The starting design is a 63-residue minibinder with two helices, both lying against its target, NADPH-dependent 7-cyano-7-deazaguanine reductase from Actinomycetota.

Target: MSESTPGTITALGREVRGPMDHLEWFPAPEHCTRVRFSSDELSSVCPITGQPDHSSVVIEYEPGQRCIESKSLKLYLWSFRDRPVFAEALAAEIAAEVNRTVEPRGVKVVVTQHVRGGIVTEATAEL

Starting design: GRRYSYRERYLAFAEAFLYFARIAARYAREFKENGLDYGRLARYARYYRRKYREYRRLYLENQ

Structure prediction before any mutation:
């Protein structure tokens, strides 16, 4: 029969799970020294043309006291789907949010924006 | 060194966001002058100007 569907709950439901504009965290285990996420499902909008941009992203960081909560990451990446943004700014913004949220020893974000006009853009933000 | 301090990182991000806001504003102006819809670019500029202010505040709070 029916199952609750996060982020798609009807207007009558009280829990609305949609995109998030921030990341959440949990305390880092002491043995966790490096975390790498990858996703092929990063969508946004070209600021120039208004067309969809389809990208992949790799996020790698060295935890300090906090690790990224992975459900929040999914919802955070989803929040870009209607956002006009260049790949370079997207990489920088994601790196900034990781840095703010979990205060890592280091962070590297690589956004690879799929072919546009014969060009693949790969933008890296690293701190 | 290889890594910035957290204070340095907030400033670096703030400067990056201001740079992106200025680029978007230039494009928006060019679109407007040519009678094109500049709303997307204007939203992008405003968003990154807000991000700039947020990260500049973080920089100042971490002194």
């Amino acid at each position: 029969m029916s199952e609750s569907t996060p982020g798609t709950i009807t207007a009558l439901g009280r829990e609305v799970r949609g995109p998030m504009d921030h990341l959440e965290w949990f305390p880092a285990p002491e043995h966790c020294t490096r975390v790498r996420f990858s996703s092929d499902e990063l969508s946004s909008v070209c600021p120039i043309t208004g067309q969809p941009d389809h990208s992949s992203v790799v996020i790698e960081y060295e935890p300090g006291q906090r690790c990224i909560e992975s459900k929040s990451l999914k919802l955070y990446l989803w929040s870009f789907r209607d956002r006009p943004v260049f790949a370079e700014a997207l990489a920088a913004e994601i790196a900034a949010e990781v840095n703010r949220t979990v205060e890592p020893r280091g962070v590297k974000v690589v956004v690879t924006q799929h072919v546009r006009g014969g060009i693949v853009t790969e933008a890296t933000a690293e701190l | 060194g290889r890594r910035y301090s957290y204070r340095e990182r907030y400033l670096a991000f703030a400067e990056a966001f201001l740079y992106f806001a200025r680029i978007a504003a230039r494009y928006a102006r060019e679109f407007k002058e040519n009678g094109l819809d500049y709303g997307r670019l204007a939203r992008y500029a405003r968003y990154y100007r807000r991000k700039y202010r947020e990260y500049r505040r973080l920089y100042l709070e971490n002194q």

The binder's first helix lays Phe13, Phe17 and Phe20 along an alanine-rich target helix, while binder Arg3 forms a salt bridge with target Glu62. On the second helix, binder Arg40 and Tyr44 meet the target loops around Pro47 and Pro84, and binder Tyr47 and Tyr48 hydrogen-bond to target Glu93.

All structures and outcomes here are computed, with nothing measured in a lab. Each variant makes substitutions in the running best binder and is compared with it.

## Position 4

Changing tyrosine 4 to methionine increases predicted affinity. In the binder's opening loop, the tyrosine rests against target Leu127, which methionine only grazes, so the contacts do not explain the gain. Met4 is carried forward.

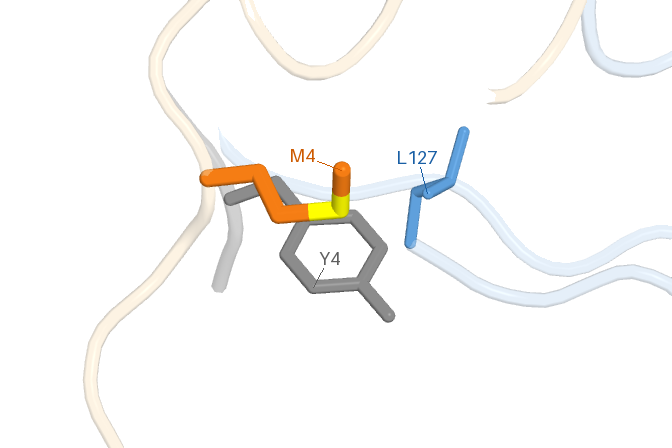
Tyrosine 4 to methionine beside target Leu127, with the old side chain gray, the new one orange and target residues blue. The close-ups each come from a single predicted structure, whose polar contacts are dashed; a bond that most other predictions lack is treated as absent in the text.

## Positions 6 and 62

With tyrosine 6 to glutamine and asparagine 62 to threonine, the design is predicted to bind more tightly. Binder Gln6 gives up tyrosine's hydrogen bonds to the backbone of target Glu103 and Pro104, but forms one with Asn99 and still leans on Glu103. An amide plausibly suits this polar edge, though Thr62, which makes no lasting target contact, may contribute. Both join the running best.

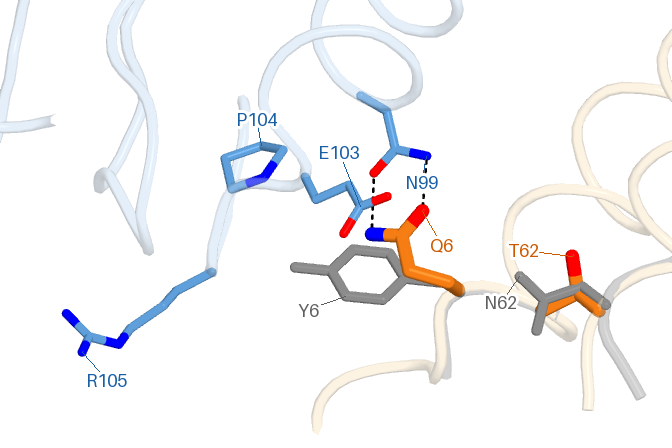
Tyrosine 6 to glutamine and asparagine 62 to threonine, with target Asn99, Glu103, Pro104 and Arg105.

## Positions 40, 55 and 58

Combining arginine 40 to alanine, tyrosine 55 to histidine and leucine 58 to glutamate makes the modelled interaction much weaker. Binder Ala40 cannot hydrogen-bond to the backbone of target Pro47 and Ile48, His55 nearly loses hold of target Ala96, and Glu58 leaves target Arg100. The second helix loosens at both ends, and no single substitution can be blamed.

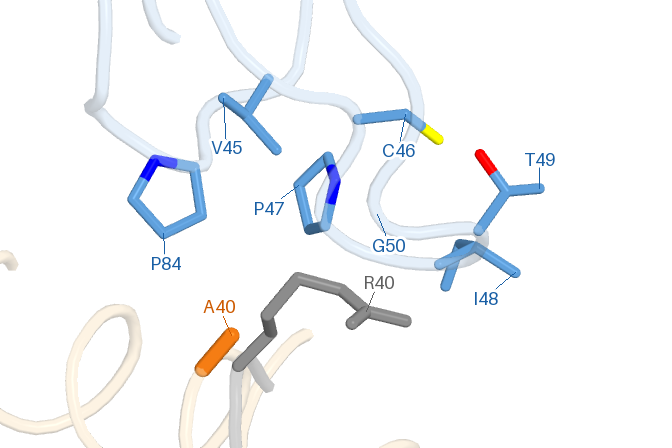
Arginine 40 to alanine near target Pro47, Ile48, Gly50 and Pro84.

## Positions 4 and 27

Predicted affinity decreases with methionine 4 to glutamate and tyrosine 27 to asparagine. Neither new residue keeps a steady target contact. Losing the binder's Tyr27 ring from target Ile48 and Phe86 may matter, although binder Phe31 and Leu41 take up contacts there, and Glu4 could share the cost.

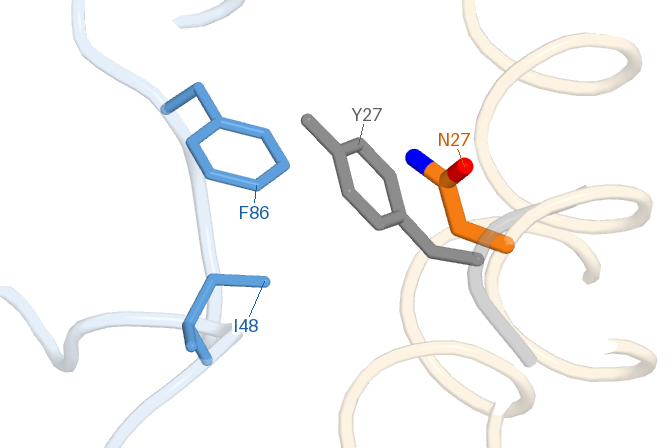
Tyrosine 27 to asparagine beside target Ile48 and Phe86.

## Positions 13 and 31

Phenylalanine 13 to asparagine, together with phenylalanine 31 to valine, sharply lowers predicted affinity. No reliable binding arrangement emerges. In the running best, Phe13 sits against target Ala95, Ala96, Asn99 and Leu127, whereas Phe31 merely brushes target Ile48. Putting a small polar residue on the largely hydrophobic patch is the likelier cause.

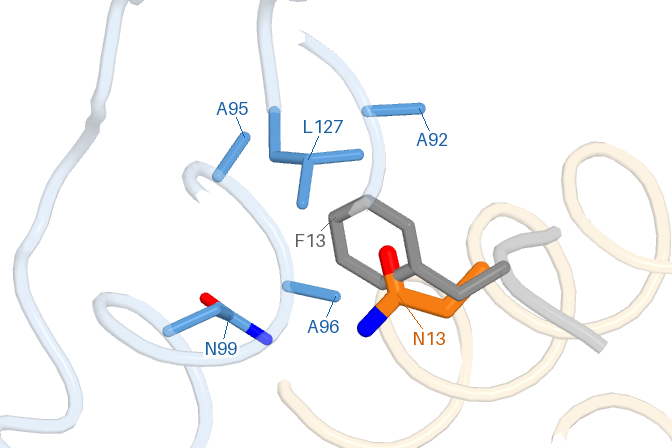
Phenylalanine 13 to asparagine among target Ala95, Ala96, Asn99 and Leu127.

## Position 13

The variant with phenylalanine 13 to tryptophan is predicted to bind more weakly. Tryptophan touches the same target residues, so the contacts give no explanation. Perhaps the site fits a phenyl ring better than the bulkier indole.

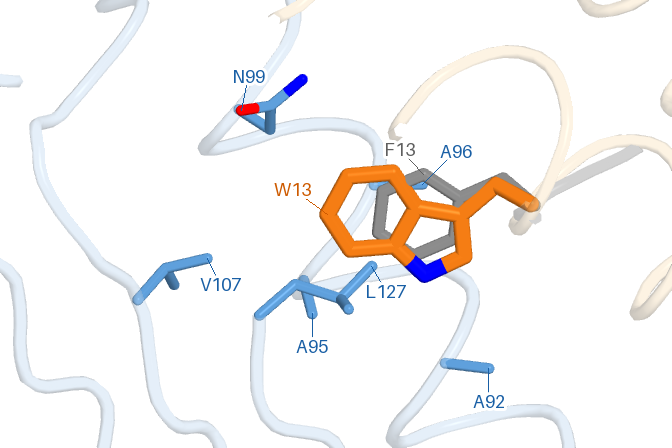
Phenylalanine 13 to tryptophan among target Ala95, Ala96, Asn99 and Leu127.

## Positions 17, 40 and 44

A large drop in predicted affinity follows phenylalanine 17 to methionine, arginine 40 to tyrosine and tyrosine 44 to phenylalanine. Binder Met17 loses target Ala96, and Tyr40 loses the bond to target Ile48. Binder Phe44 shifts from target Pro47, Val85, Phe86 and Ala89 to Arg83 and Pro84. Binder Leu41 and Tyr48 also shed contacts, suggesting that the combination unsettles the second helix.

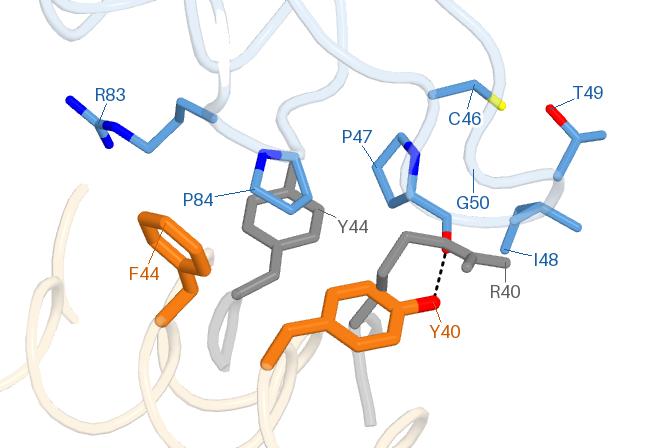
Arginine 40 to tyrosine and tyrosine 44 to phenylalanine near target Pro47, Ile48, Arg83 and Pro84.

## Position 40

The modelled interaction gets weaker with arginine 40 to valine. Valine touches target Pro47 and Pro84, but lacks arginine's backbone hydrogen bonds and its contact with Gly50. This short, branched side chain may fill the space between the target loops poorly, and it is also less favorable in a helix.

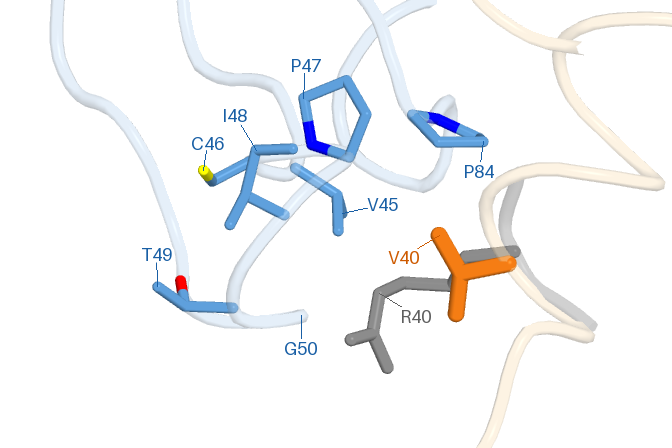
Arginine 40 to valine near target Pro47, Gly50 and Pro84.

## Positions 40 and 44

Pairing arginine 40 to lysine with tyrosine 44 to phenylalanine leaves predicted affinity about the same. Both positions lose their hydrogen bonds to the target backbone. However, binder Lys40 lies along target Val45, Gly50 and Pro84, and Phe44 keeps the tyrosine's packing partners. Packing seems to count for more than those bonds. The running best stays.

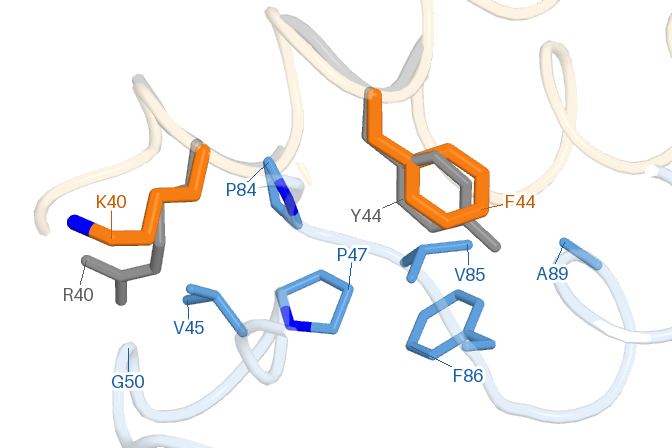
Arginine 40 to lysine and tyrosine 44 to phenylalanine with target Val45, Pro47, Gly50, Pro84 and Phe86.

## Positions 20 and 55

With phenylalanine 20 to valine and tyrosine 55 to tryptophan, the design is predicted to bind far more weakly. Binder Val20 keeps target Ala89 but no longer reaches Glu88 or Ala92. Binder Trp55 packs against target Ala96 and Arg100, without tyrosine's hydrogen bond to the Ala96 backbone. Either change could be responsible.

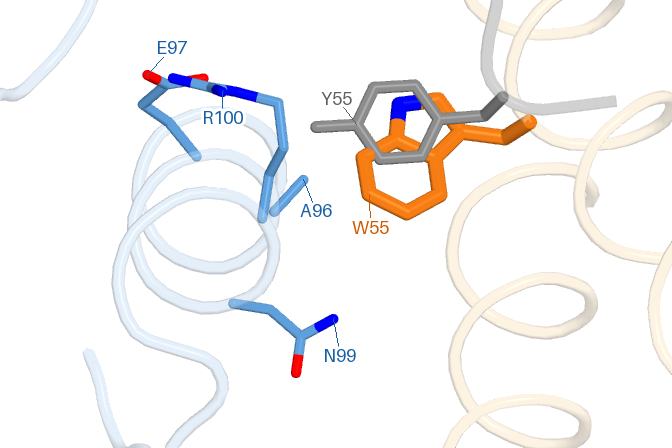
Tyrosine 55 to tryptophan beside target Ala96 and Arg100.

## Position 47

Changing tyrosine 47 to histidine makes little difference to predicted affinity. Binder His47 still lies against target Arg83 and Glu93, and now hydrogen-bonds to both. Either polar ring seems to suit this charged pair, and the running best keeps tyrosine.

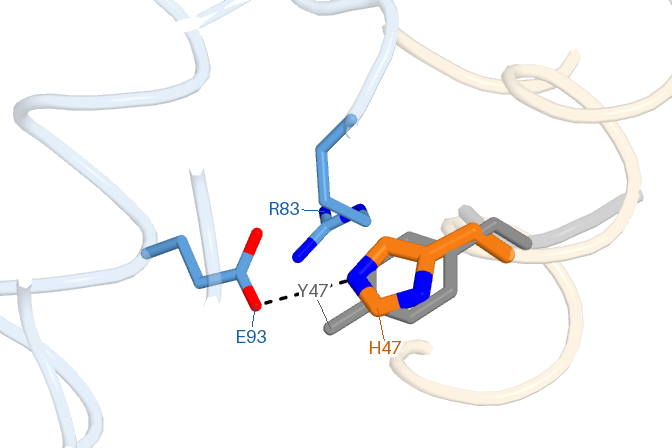
Tyrosine 47 to histidine with target Arg83 and Glu93.

## Positions 6 and 20

Glutamine 6 to serine plus phenylalanine 20 to valine greatly weakens the modelled interaction. Binder Ser6 falls short of target Asn99 and Glu103, and Val20 again touches only target Ala89. Both Val20 variants fare poorly, which suggests that the target's small alanines need a large side chain over them, though neither isolates the substitution.

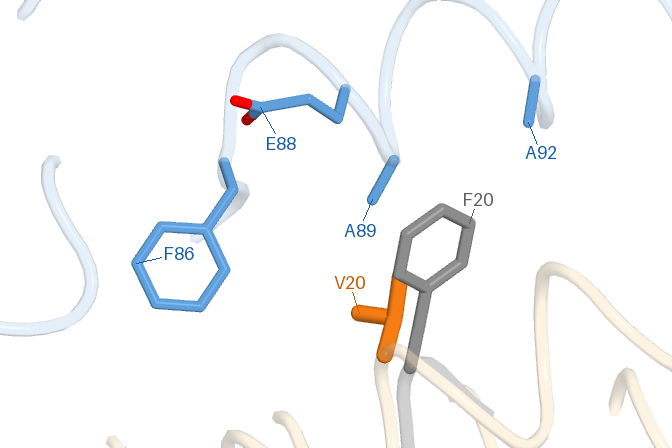
Phenylalanine 20 to valine near target Glu88, Ala89 and Ala92.

## Position 32

Predicted affinity holds steady with lysine 32 to arginine. The swap preserves the charge at a first-helix position where neither residue engages the target. It is not carried forward.

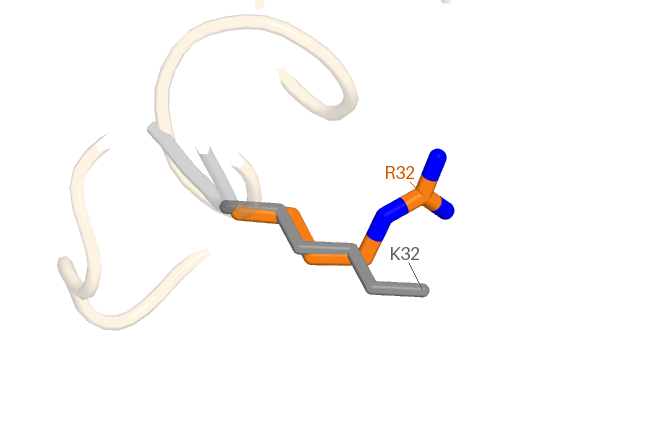
Lysine 32 to arginine, with no target residue close enough to draw.

## Position 40

Changing arginine 40 to leucine leaves the modelled interaction essentially unchanged. Like valine, leucine touches target Pro47 and Pro84 without hydrogen bonds. Its extra length or better fit to a helix may explain the difference, as may new contacts from binder Phe31 and Leu41 to target Ile48, and from binder Arg43 to the target Asp82 backbone. Arg40 stays, but its charge appears dispensable.

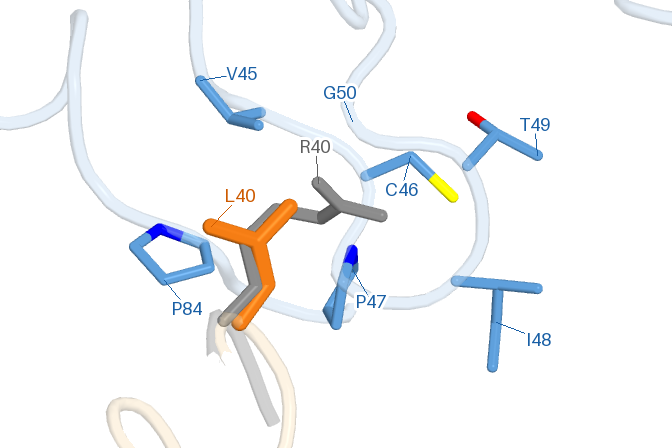
Arginine 40 to leucine near target Pro47, Ile48 and Pro84.

## Position 17

Phenylalanine 17 to tyrosine decreases predicted affinity steeply. Both rings rest on target Glu93 and Ala96, so the contacts do not account for it. The added hydroxyl may crowd the site or be buried without a hydrogen-bond partner.

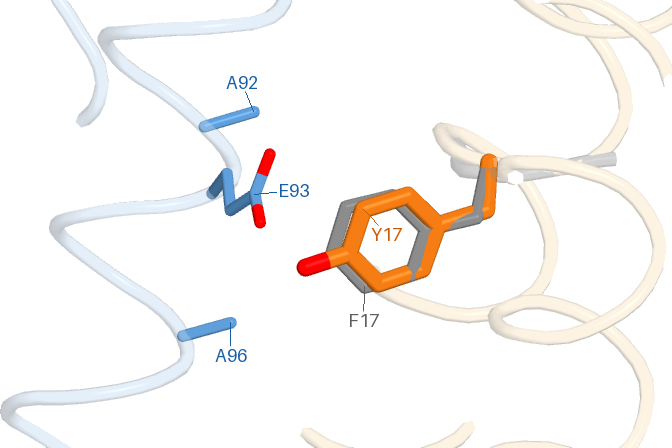
Phenylalanine 17 to tyrosine beside target Ala92, Glu93 and Ala96.

## Positions 3 and 9

The variant with arginine 3 to phenylalanine and arginine 9 to glutamine is predicted to bind much more weakly. Its placement on the target becomes uncertain. In the running best, Arg3 pairs with target Glu62 and bonds to the Arg105 backbone, while Arg9 bonds to target Asn99 and the backbone of Pro104 and Arg105. These long hydrogen-bond donors probably anchor this end, though their separate roles are untested.

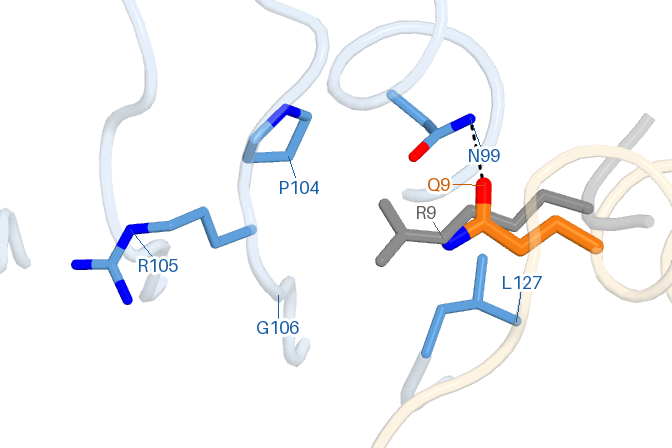
Arginine 9 to glutamine near target Asn99, Pro104 and Arg105.

## Positions 24, 36 and 47

Together, alanine 24 to glycine, leucine 36 to arginine and tyrosine 47 to histidine strengthen the modelled interaction. Binder His47 again bonds to target Arg83 and Glu93, while Gly24 and Arg36 make no steady target contact. Binder Phe31 and Arg43 gain contacts as Phe20, Tyr27 and Tyr44 lose some. Since histidine alone changes little, the other substitutions may act indirectly, but the contacts do not show how. All three are kept.

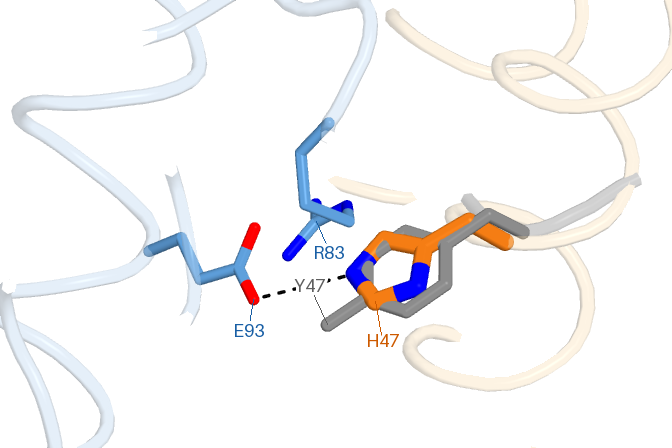
Tyrosine 47 to histidine beside target Arg83 and Glu93.

## The overall best

The overall best carries Met4, Gln6, Gly24, Arg36, His47 and Thr62. It is predicted to bind far more tightly than the starting design, with a confidently modelled interface.

Final design: GRRMSQRERYLAFAEAFLYFARIGARYAREFKENGRDYGRLARYARHYRRKYREYRRLYLETQ

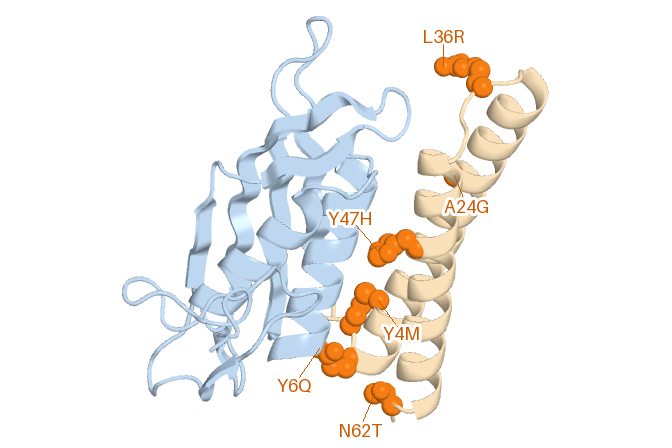
The final complex, with the target pale blue, the binder pale orange and side chains that differ from the start as orange spheres.

## What this target wants

The predictions favor phenylalanines at binder positions 13, 17 and probably 20, covering the target helix from Ala89 to Asn99. At the polar end they favor keeping binder Arg3, Gln6 and Arg9 against target Glu62, Asn99 and the stretch from Glu103 to Arg105, with methionine at binder position 4.

On the second helix, position 40 appears to need some reach toward target Pro84: arginine or leucine serves, as does lysine alongside Phe44. The favored designs keep an aromatic ring at binder position 44, tyrosine or histidine at 47 facing target Arg83 and Glu93, and tyrosines at 48 and 55 bonding to target Glu93 and the Ala96 backbone.

The clearest things to avoid are tryptophan at binder position 13, tyrosine at 17 and valine at 40. On evidence from combined substitutions, the predictions also disfavor shrinking the rings at 13, 20 and 27, or replacing Arg3 and Arg9 together.